A helical minibinder against the flagellar protein FliJ

The binder covers a largely helical surface of the bacterial flagellar protein FliJ, where nonpolar side chains lie among charged and polar ones. Every structure and binding outcome described here is a computed prediction, and none has been measured.

Target sequence: MNSETFRSRVSALIKKSRKALRLYSSMGRLQSHEHSELSEMQIREWQEVNSELSEQLSSALESRYTRRLASNVFLLRDRFYSRWRETEAEAHLKQRELISASEKGEFIKATLLGRELVVLKARKQACQAAHNELQELIERSKLTPPQVQHQEDSGKQQKDKGKPVKSAVVIPLRRKDGSS

Starting binder, 94 residues: SEEIQRLLGRLSELLSEMAEELEKNGEDEIAFDVYDVQAEVYAVKMKGSATKEEIEEAIRSTLKVIAKVLEKDMSDKIFEIIFQILTVILKLLA

Computed backbone of the complex, before any changes:
């Protein structure tokens, strides 16, 4: 692993994330003026994830030890993966609540749950995108996952490594189509 | 009421647009489910004198199919408009 190349890739991801934040900030101002509370809430989910991504990577980049930077990249990837899966679980619960509310004739409750599901979808997509960018960074830089350090003191290293991941996800603003 | 009639018509149009987008994305099975609900909403609109219960059944069908569609890859803006329409219809029924 070339330390300078890896650090350059981390810096590029920080720059990419900050560019996305500027775009979302511009969109948030427009939507606050003319639109929709729901779209504003979706934009905030993307802003929150990109802010965390850029801040955490910038902090990690301050370390002179490339192994510590790599460890922080894995930790951050795992954090976004966990949040992605937790968000999916929350969405599945809300979906069941929506259906139940609809069947009971609690239609206002059902519409509010539907709005929450739209926001959870944005959170999931943002976390998934952040995870995939970090995974691509790991793969391109040929990083080795850190071992469970207390169990390494026991003298054995696990031979199982992370599975290869095909990363094709950029950090998108979101899907858009024309609307009338 | 005239307002509820107009909103049901608009809802029917949005469901048709949703189903078309789902078909374009290869989600034919759920697109058929959405078209079925679109037809139900349109029929309720065309009665001109639909009961509260008939309108609520169309709303129930709409919300249940929306729950399925929310997991699919499509534009999220249509959901906001649909939820706004449903909220106004429900307010007028109250």
């Amino acid at each position: 692993m070339n330390s300078e190349t890896f650090r350059s890739r981390v810096s590029a991801l920080i720059k990419k994330s900050r560019k996305a934040l500027r775009l979302y900030s511009s969109m948030g101002r427009l939507q606050s003026h003319e639109h929709s509370e729901l779209s504003e809430m979706q934009i905030r989910e993307w802003q929150e994830v990109n802010s965390e991504l850029s801040e955490q990577l910038s902090s990690a980049l301050e370390s002179r030890y490339t192994r510590r930077l790599a460890s922080n990249v894995f930790l951050l990837r795992d954090r976004f993966y966990s949040r992605w899966r937790e968000t999916e679980a929350e969405a599945h619960l809300k979906q069941r609540e929506l259906i139940s509310a609809s069947e009971k004739g609690e239609f206002i409750k059902a519409t509010l749950l539907g709005r929450e599901l739209v926001v959870l979808k944005a959170r999931k997509q943002a976390c998934q995108a952040a995870h995939n960018e970090l995974q691509e960074l790991i793969e391109r830089s040929k990083l080795t996952p850190p071992q469970v350090q207390h169990q390494e003191d026991s003298g054995k290293q696990q031979k199982d490594k992370g599975k290869p991941v095909k990363s094709a996800v950029v950090i998108p603003l979101r899907r858009k189509d024309g609307s009338s | 009421s005239e307002e509820i009639q107009r909103l049901l018509g608009r809802l029917s149009e949005l469901l048709s647009e949703m189903a078309e987008e789902l078909e374009k994305n290869g989600e034919d099975e759920i697109a058929f489910d959405v078209y079925d609900v679109q037809a139900e909403v349109y029929a309720v609109k065309m009665k001109g004198s639909a009961t509260k219960e008939e309108i609520e059944e169309a709303i129930r069908s709409t919300l249940k199919v929306i729950a399925k569609v929310l997991e699919k890859d499509m534009s999220d803006k249509i959901f906001e408009i649909i939820f706004q329409i449903l909220t106004v219809i429900l307010k007028l029924l109250a």

The binder's third helix lies along the target from Q95 to L117, with binder I59 and L63 against target F107. Its fourth helix follows the target from F107 to K121 and also reaches a second segment around S36 and L38. Each design is compared with the template, the best design so far, which at first is the starting binder.

Should the binder carry E40S/Q84K/L90I, its predicted affinity falls sharply. Positions 40 and 84 make no steady contact before or after. At the end of the fourth helix, L90 rests on target F107 and I108, whereas the β-branched isoleucine meets T111 instead. The binder shifts and loses hydrogen bonds to target Q95 and K121, though no one substitution can be blamed.

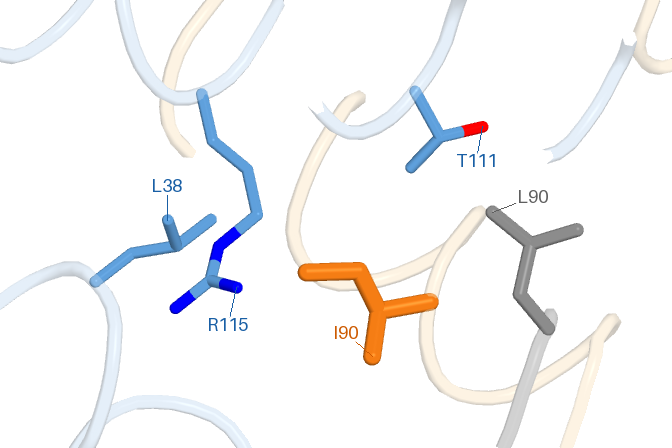
L90I near target L38, T111 and R115, with the old binder laid onto the new pose, the old side chain gray, the new one orange and target residues blue. In every panel, a dashed line is a polar contact in that particular model; the text goes by what most predictions agree on, which may be fewer bonds.

For D76A, the direction of predicted binding is upward. In the fourth helix, D76 forms a salt bridge with target K121 and a hydrogen bond with Q42. Alanine gives up both and packs against target L38, while binder E80 gains a hydrogen bond to the backbone of target E37. A carboxylate is costly to strip of water, so a small nonpolar group may suit this spot better. This design becomes the template.

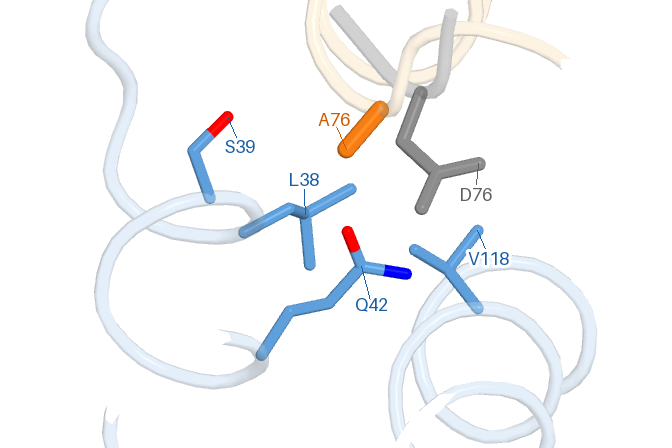
D76A among target L38, S39, Q42 and V118, with the old binder overlaid on the new pose.

The F79W/E80Q/L90F variant is predicted to bind far worse. The larger residues at 79 and 90 keep the same partners, target V118 and the F107/I108 pair. Neutral Q80 loses the salt bridge to target R115 and trades its hydrogen bonds to S36, E37 and L38 for others to H35 and S39. Added bulk and lost charge could both contribute to the accompanying shift in pose.

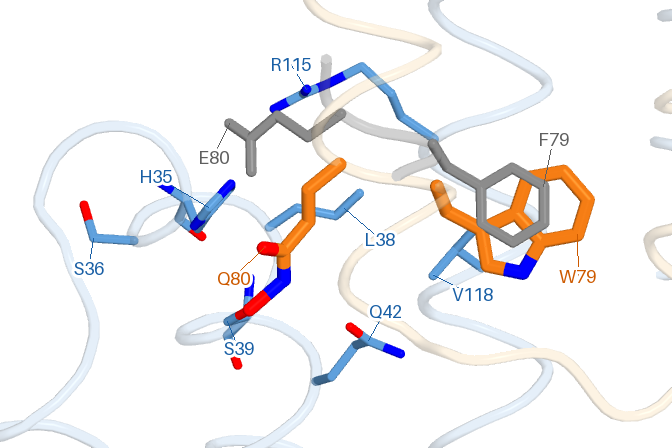
E80Q and F79W with target H35, S36, L38, S39, Q42, R115 and V118.

Introduced into the template, E80K produces a large loss in predicted binding. Glutamate here ties together both target segments, hydrogen bonding to S36 and the backbone of E37 and L38 while pairing with R115. Lysine replaces all this with a hydrogen bond to target S39. A site lined by backbone amides and an arginine appears to favor an anion, despite the nearby target E37.

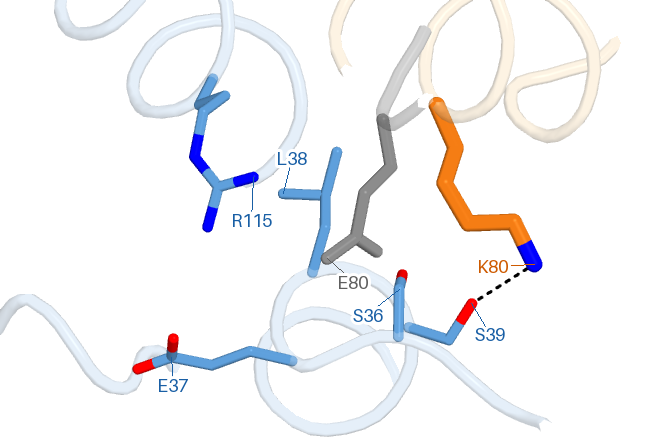
E80K with target S36, E37, L38, S39 and R115.

Modelled binding under R60L/K77E/E80D is impaired. The shorter D80 keeps glutamate's main polar partners. However, L60 in the third helix loses arginine's hydrogen bond to the backbone of target S102, and E77 loses lysine's contacts with target H33 and E34. Keeping an acid at 80 is not enough in this combination.

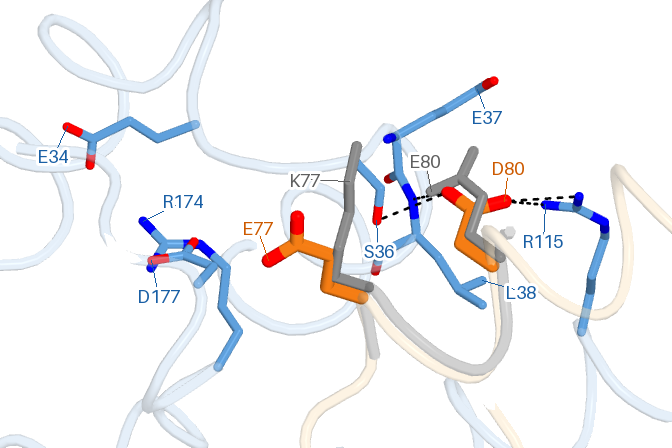
E80D and K77E with target E34, S36, E37, L38, R115, R174 and D177.

The complex formed with E21Q/K64L/L90T is predicted to be tighter than with the template. Position 21 is away from the interface. In the third helix, L64 exchanges lysine's salt bridge with target E103 for packing on I99 and S102. T90 stays against target F107 and I108, and binder T87 gains a hydrogen bond to target T111. Better nonpolar packing and a smaller residue at 90 are both plausible causes, but neither is isolated. All three substitutions enter the template.

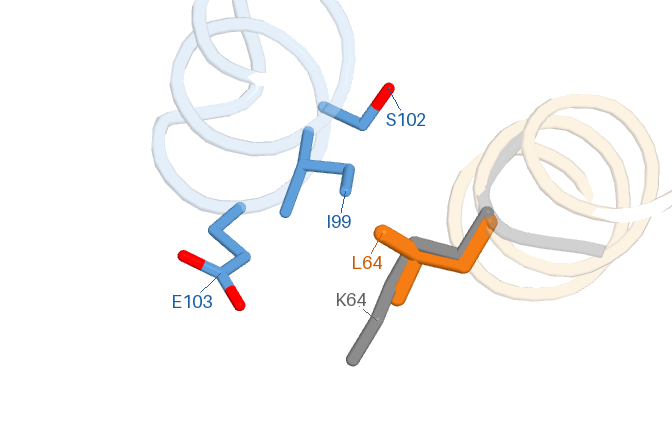
K64L with target I99, S102 and E103.

With E56A/I59M/L63V, predicted affinity drops steeply. All three original residues lie against target F107, and L63 also touches S102 and A110. The variant has no reliable modelled pose, so its contacts cannot be read. Reshaping the cradle around the aromatic ring is a likely, but uncertain, explanation.

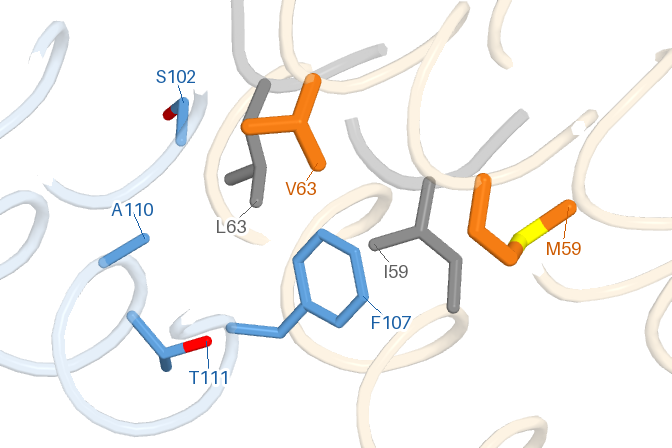
L63V and I59M with target S102, F107, A110 and T111.

For K77T, predicted binding moves in neither direction. K77 reaches from the fourth helix to a target loop, touching E34 and hydrogen bonding to the backbone of H33. The shorter threonine bonds to target S39 instead, apparently an even exchange. The template keeps lysine.

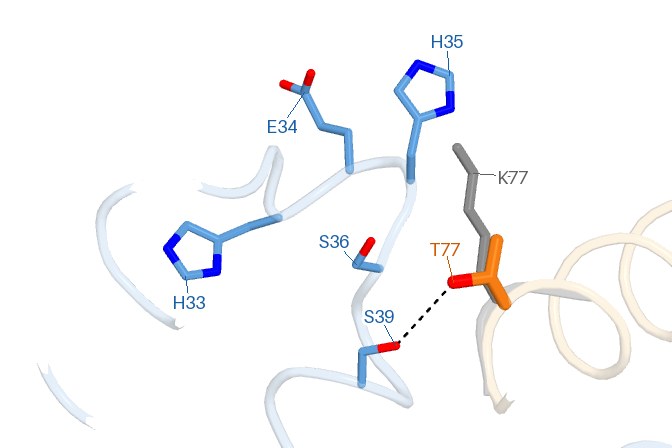
K77T with target H33, E34, H35, S36 and S39.

The Q84D variant is expected to bind about as well as the template. Q84 has no steady partner, while D84 forms a salt bridge with target R115. Binder E80 loses its own bridge to that arginine, so the ion pair is moved rather than added. The substitution is not carried forward.

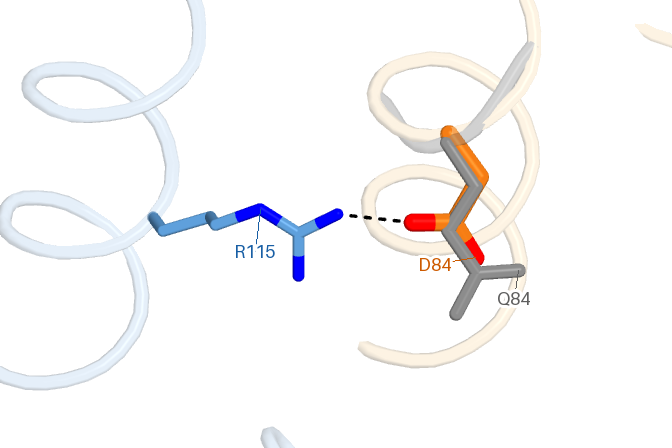
Q84D with target R115.

Placed in the template, I59S/R60Q/K77E causes a large loss of predicted binding. Q60 retains the hydrogen bond to the backbone of target S102, but S59 no longer touches F107 and E77 leaves the target's H33 loop. The binder shifts. Losing nonpolar cover for the phenylalanine may matter, although the other substitutions could share the blame.

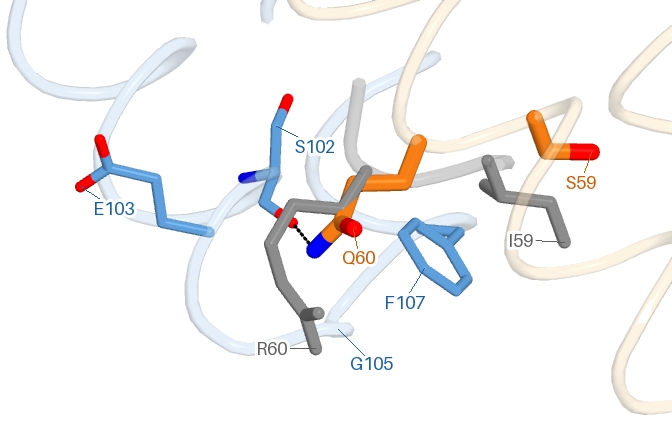
R60Q and I59S with target S102, E103, G105 and F107.

Predicted binding is weakened under E71I/E80H/F83M. I71, in the loop after the third helix, rests on target Q95, which glutamate only grazes. H80 lacks the bonds to target S36 and R115. F83 lies over target T111, G114 and R115, where glycine leaves room for a ring, but methionine moves toward E37, L38 and M41. The new contacts in this shifted pose seem not to repay those lost.

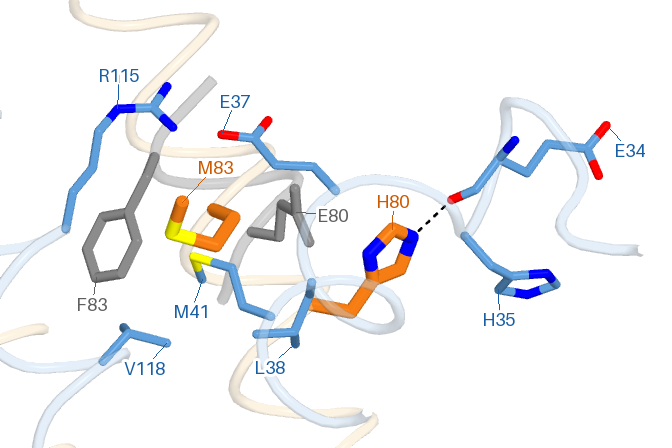
E80H and F83M with target E34, H35, E37, L38, M41, R115 and V118, the old binder overlaid on the new pose.

The modelled complex with L70H/E71Y/E80P is much looser. H70 keeps leucine's contact with target L117 and adds hydrogen bonds there and at K121, while Y71 rests on target Q95. P80 forfeits all of glutamate's polar bonds, and proline also tends to disrupt a helix. The pose changes, and binder F79 and F83 come away from target V118 and T111, respectively.

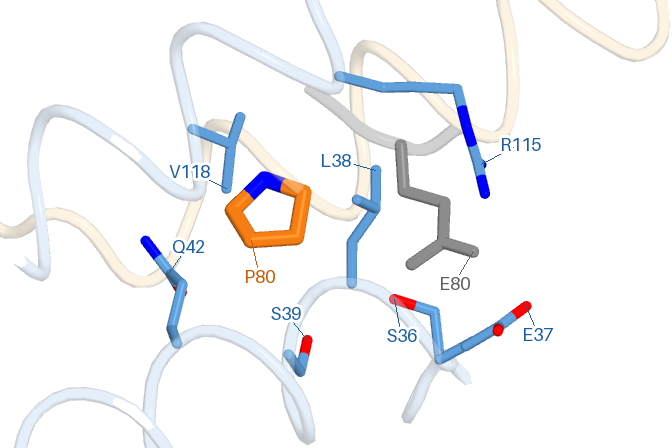
E80P with target S36, E37, L38, S39, Q42, R115 and V118.

Should the binder carry E54D/K72E/T87Q, its predicted affinity falls. Position 54 makes no steady contact, and the loop residue at 72 loses its backbone hydrogen bond to target K121. T87 touches target I108 and hydrogen bonds to T111, but the longer glutamine does neither and only brushes E37. It may fit this close approach poorly, since the binder shifts and its E80 loses the bond to target S36.

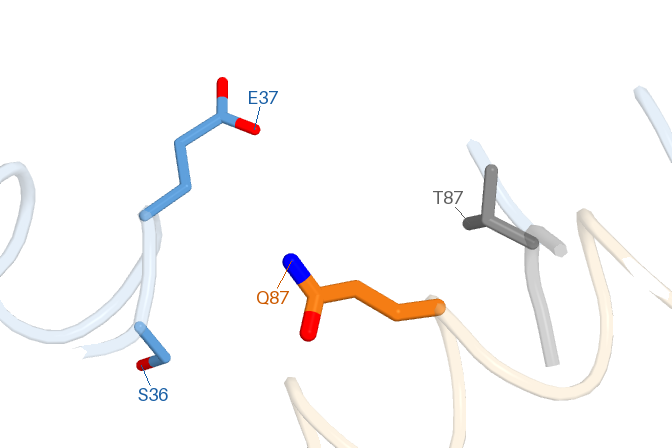
T87Q with target S36 and E37, the old binder overlaid on the new pose.

For F79Y, the predicted trend in binding is downward. Both rings pack on target V118, and tyrosine also reaches K121. Yet the binder shifts, pulling its R60 and L63 out of their packing against target S102. The added hydroxyl seems hard to accommodate here, with effects felt as far away as the third helix.

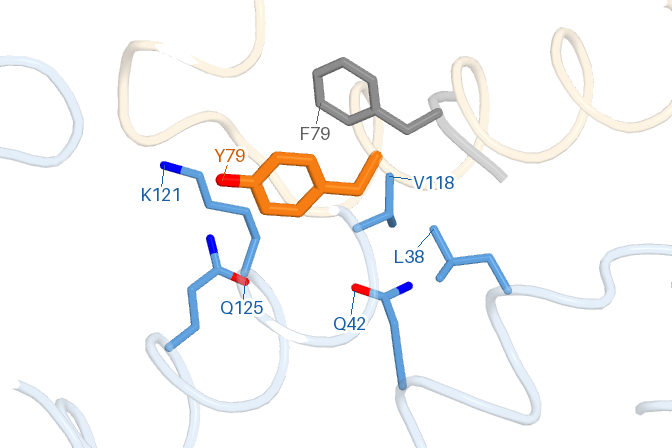
F79Y with target L38, Q42, V118, K121 and Q125, the old binder overlaid on the new pose.

The D73E variant is predicted to bind much as the template does. In the loop before the fourth helix, aspartate scarcely reaches target K121, while the longer glutamate hydrogen bonds to Q125. Such a bond at the rim probably gains little over one to water. The template is unchanged.

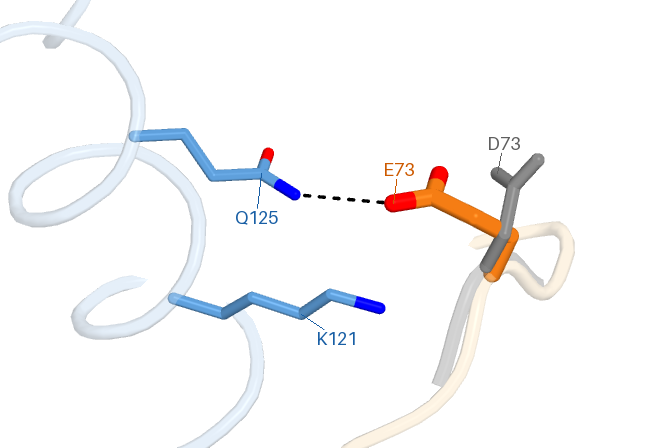
D73E with target K121 and Q125.

Introduced into the template, L63Y/A67Y/A76Y produces a large predicted loss of binding. Binder L63 lies against target S102, F107 and A110, A67 against I99, and A76 against L38 and S39. Tyrosines probably overfill these close contacts, but no dependable pose emerges to show where.

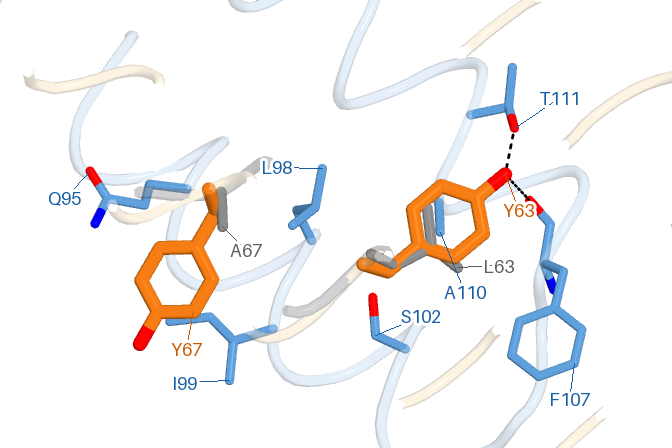
L63Y and A67Y with target Q95, L98, I99, S102, F107, A110 and T111.

The best design carries E21Q/K64L/D76A/L90T. It is predicted to bind far better than the starting binder, and its interface is modelled with confidence.

Final binder: SEEIQRLLGRLSELLSEMAEQLEKNGEDEIAFDVYDVQAEVYAVKMKGSATKEEIEEAIRSTLLVIAKVLEKDMSAKIFEIIFQILTVITKLLA

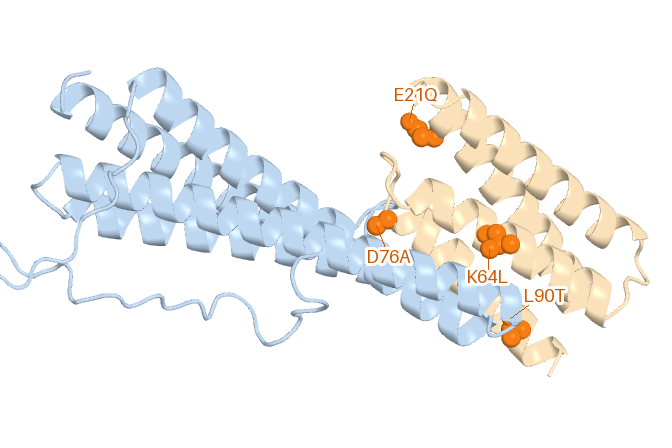
The final complex, with the target pale blue, the binder pale orange and the side chains that differ from the start as orange spheres.

Against FliJ, the predictions favor a close nonpolar fit with a few well-placed polar groups. Single substitutions give the firmest guidance: alanine over aspartate at binder position 76, beside target L38; glutamate over lysine at 80, between target S36 and R115; and phenylalanine over tyrosine at 79, on target V118.

Combined substitutions suggest, less firmly, keeping binder I59 and L63 against target F107, L64 and a small A67 against I99, R60 at the S102 backbone, F83 over G114, and threonines at 87 and 90 near I108. Binder positions 73, 77 and 84 tolerate some polar alternatives, but their new bonds bring no predicted gain. The changes to avoid are added bulk where the helices meet closely, loss of the packing around target F107, and removal of the carboxylate at binder position 80.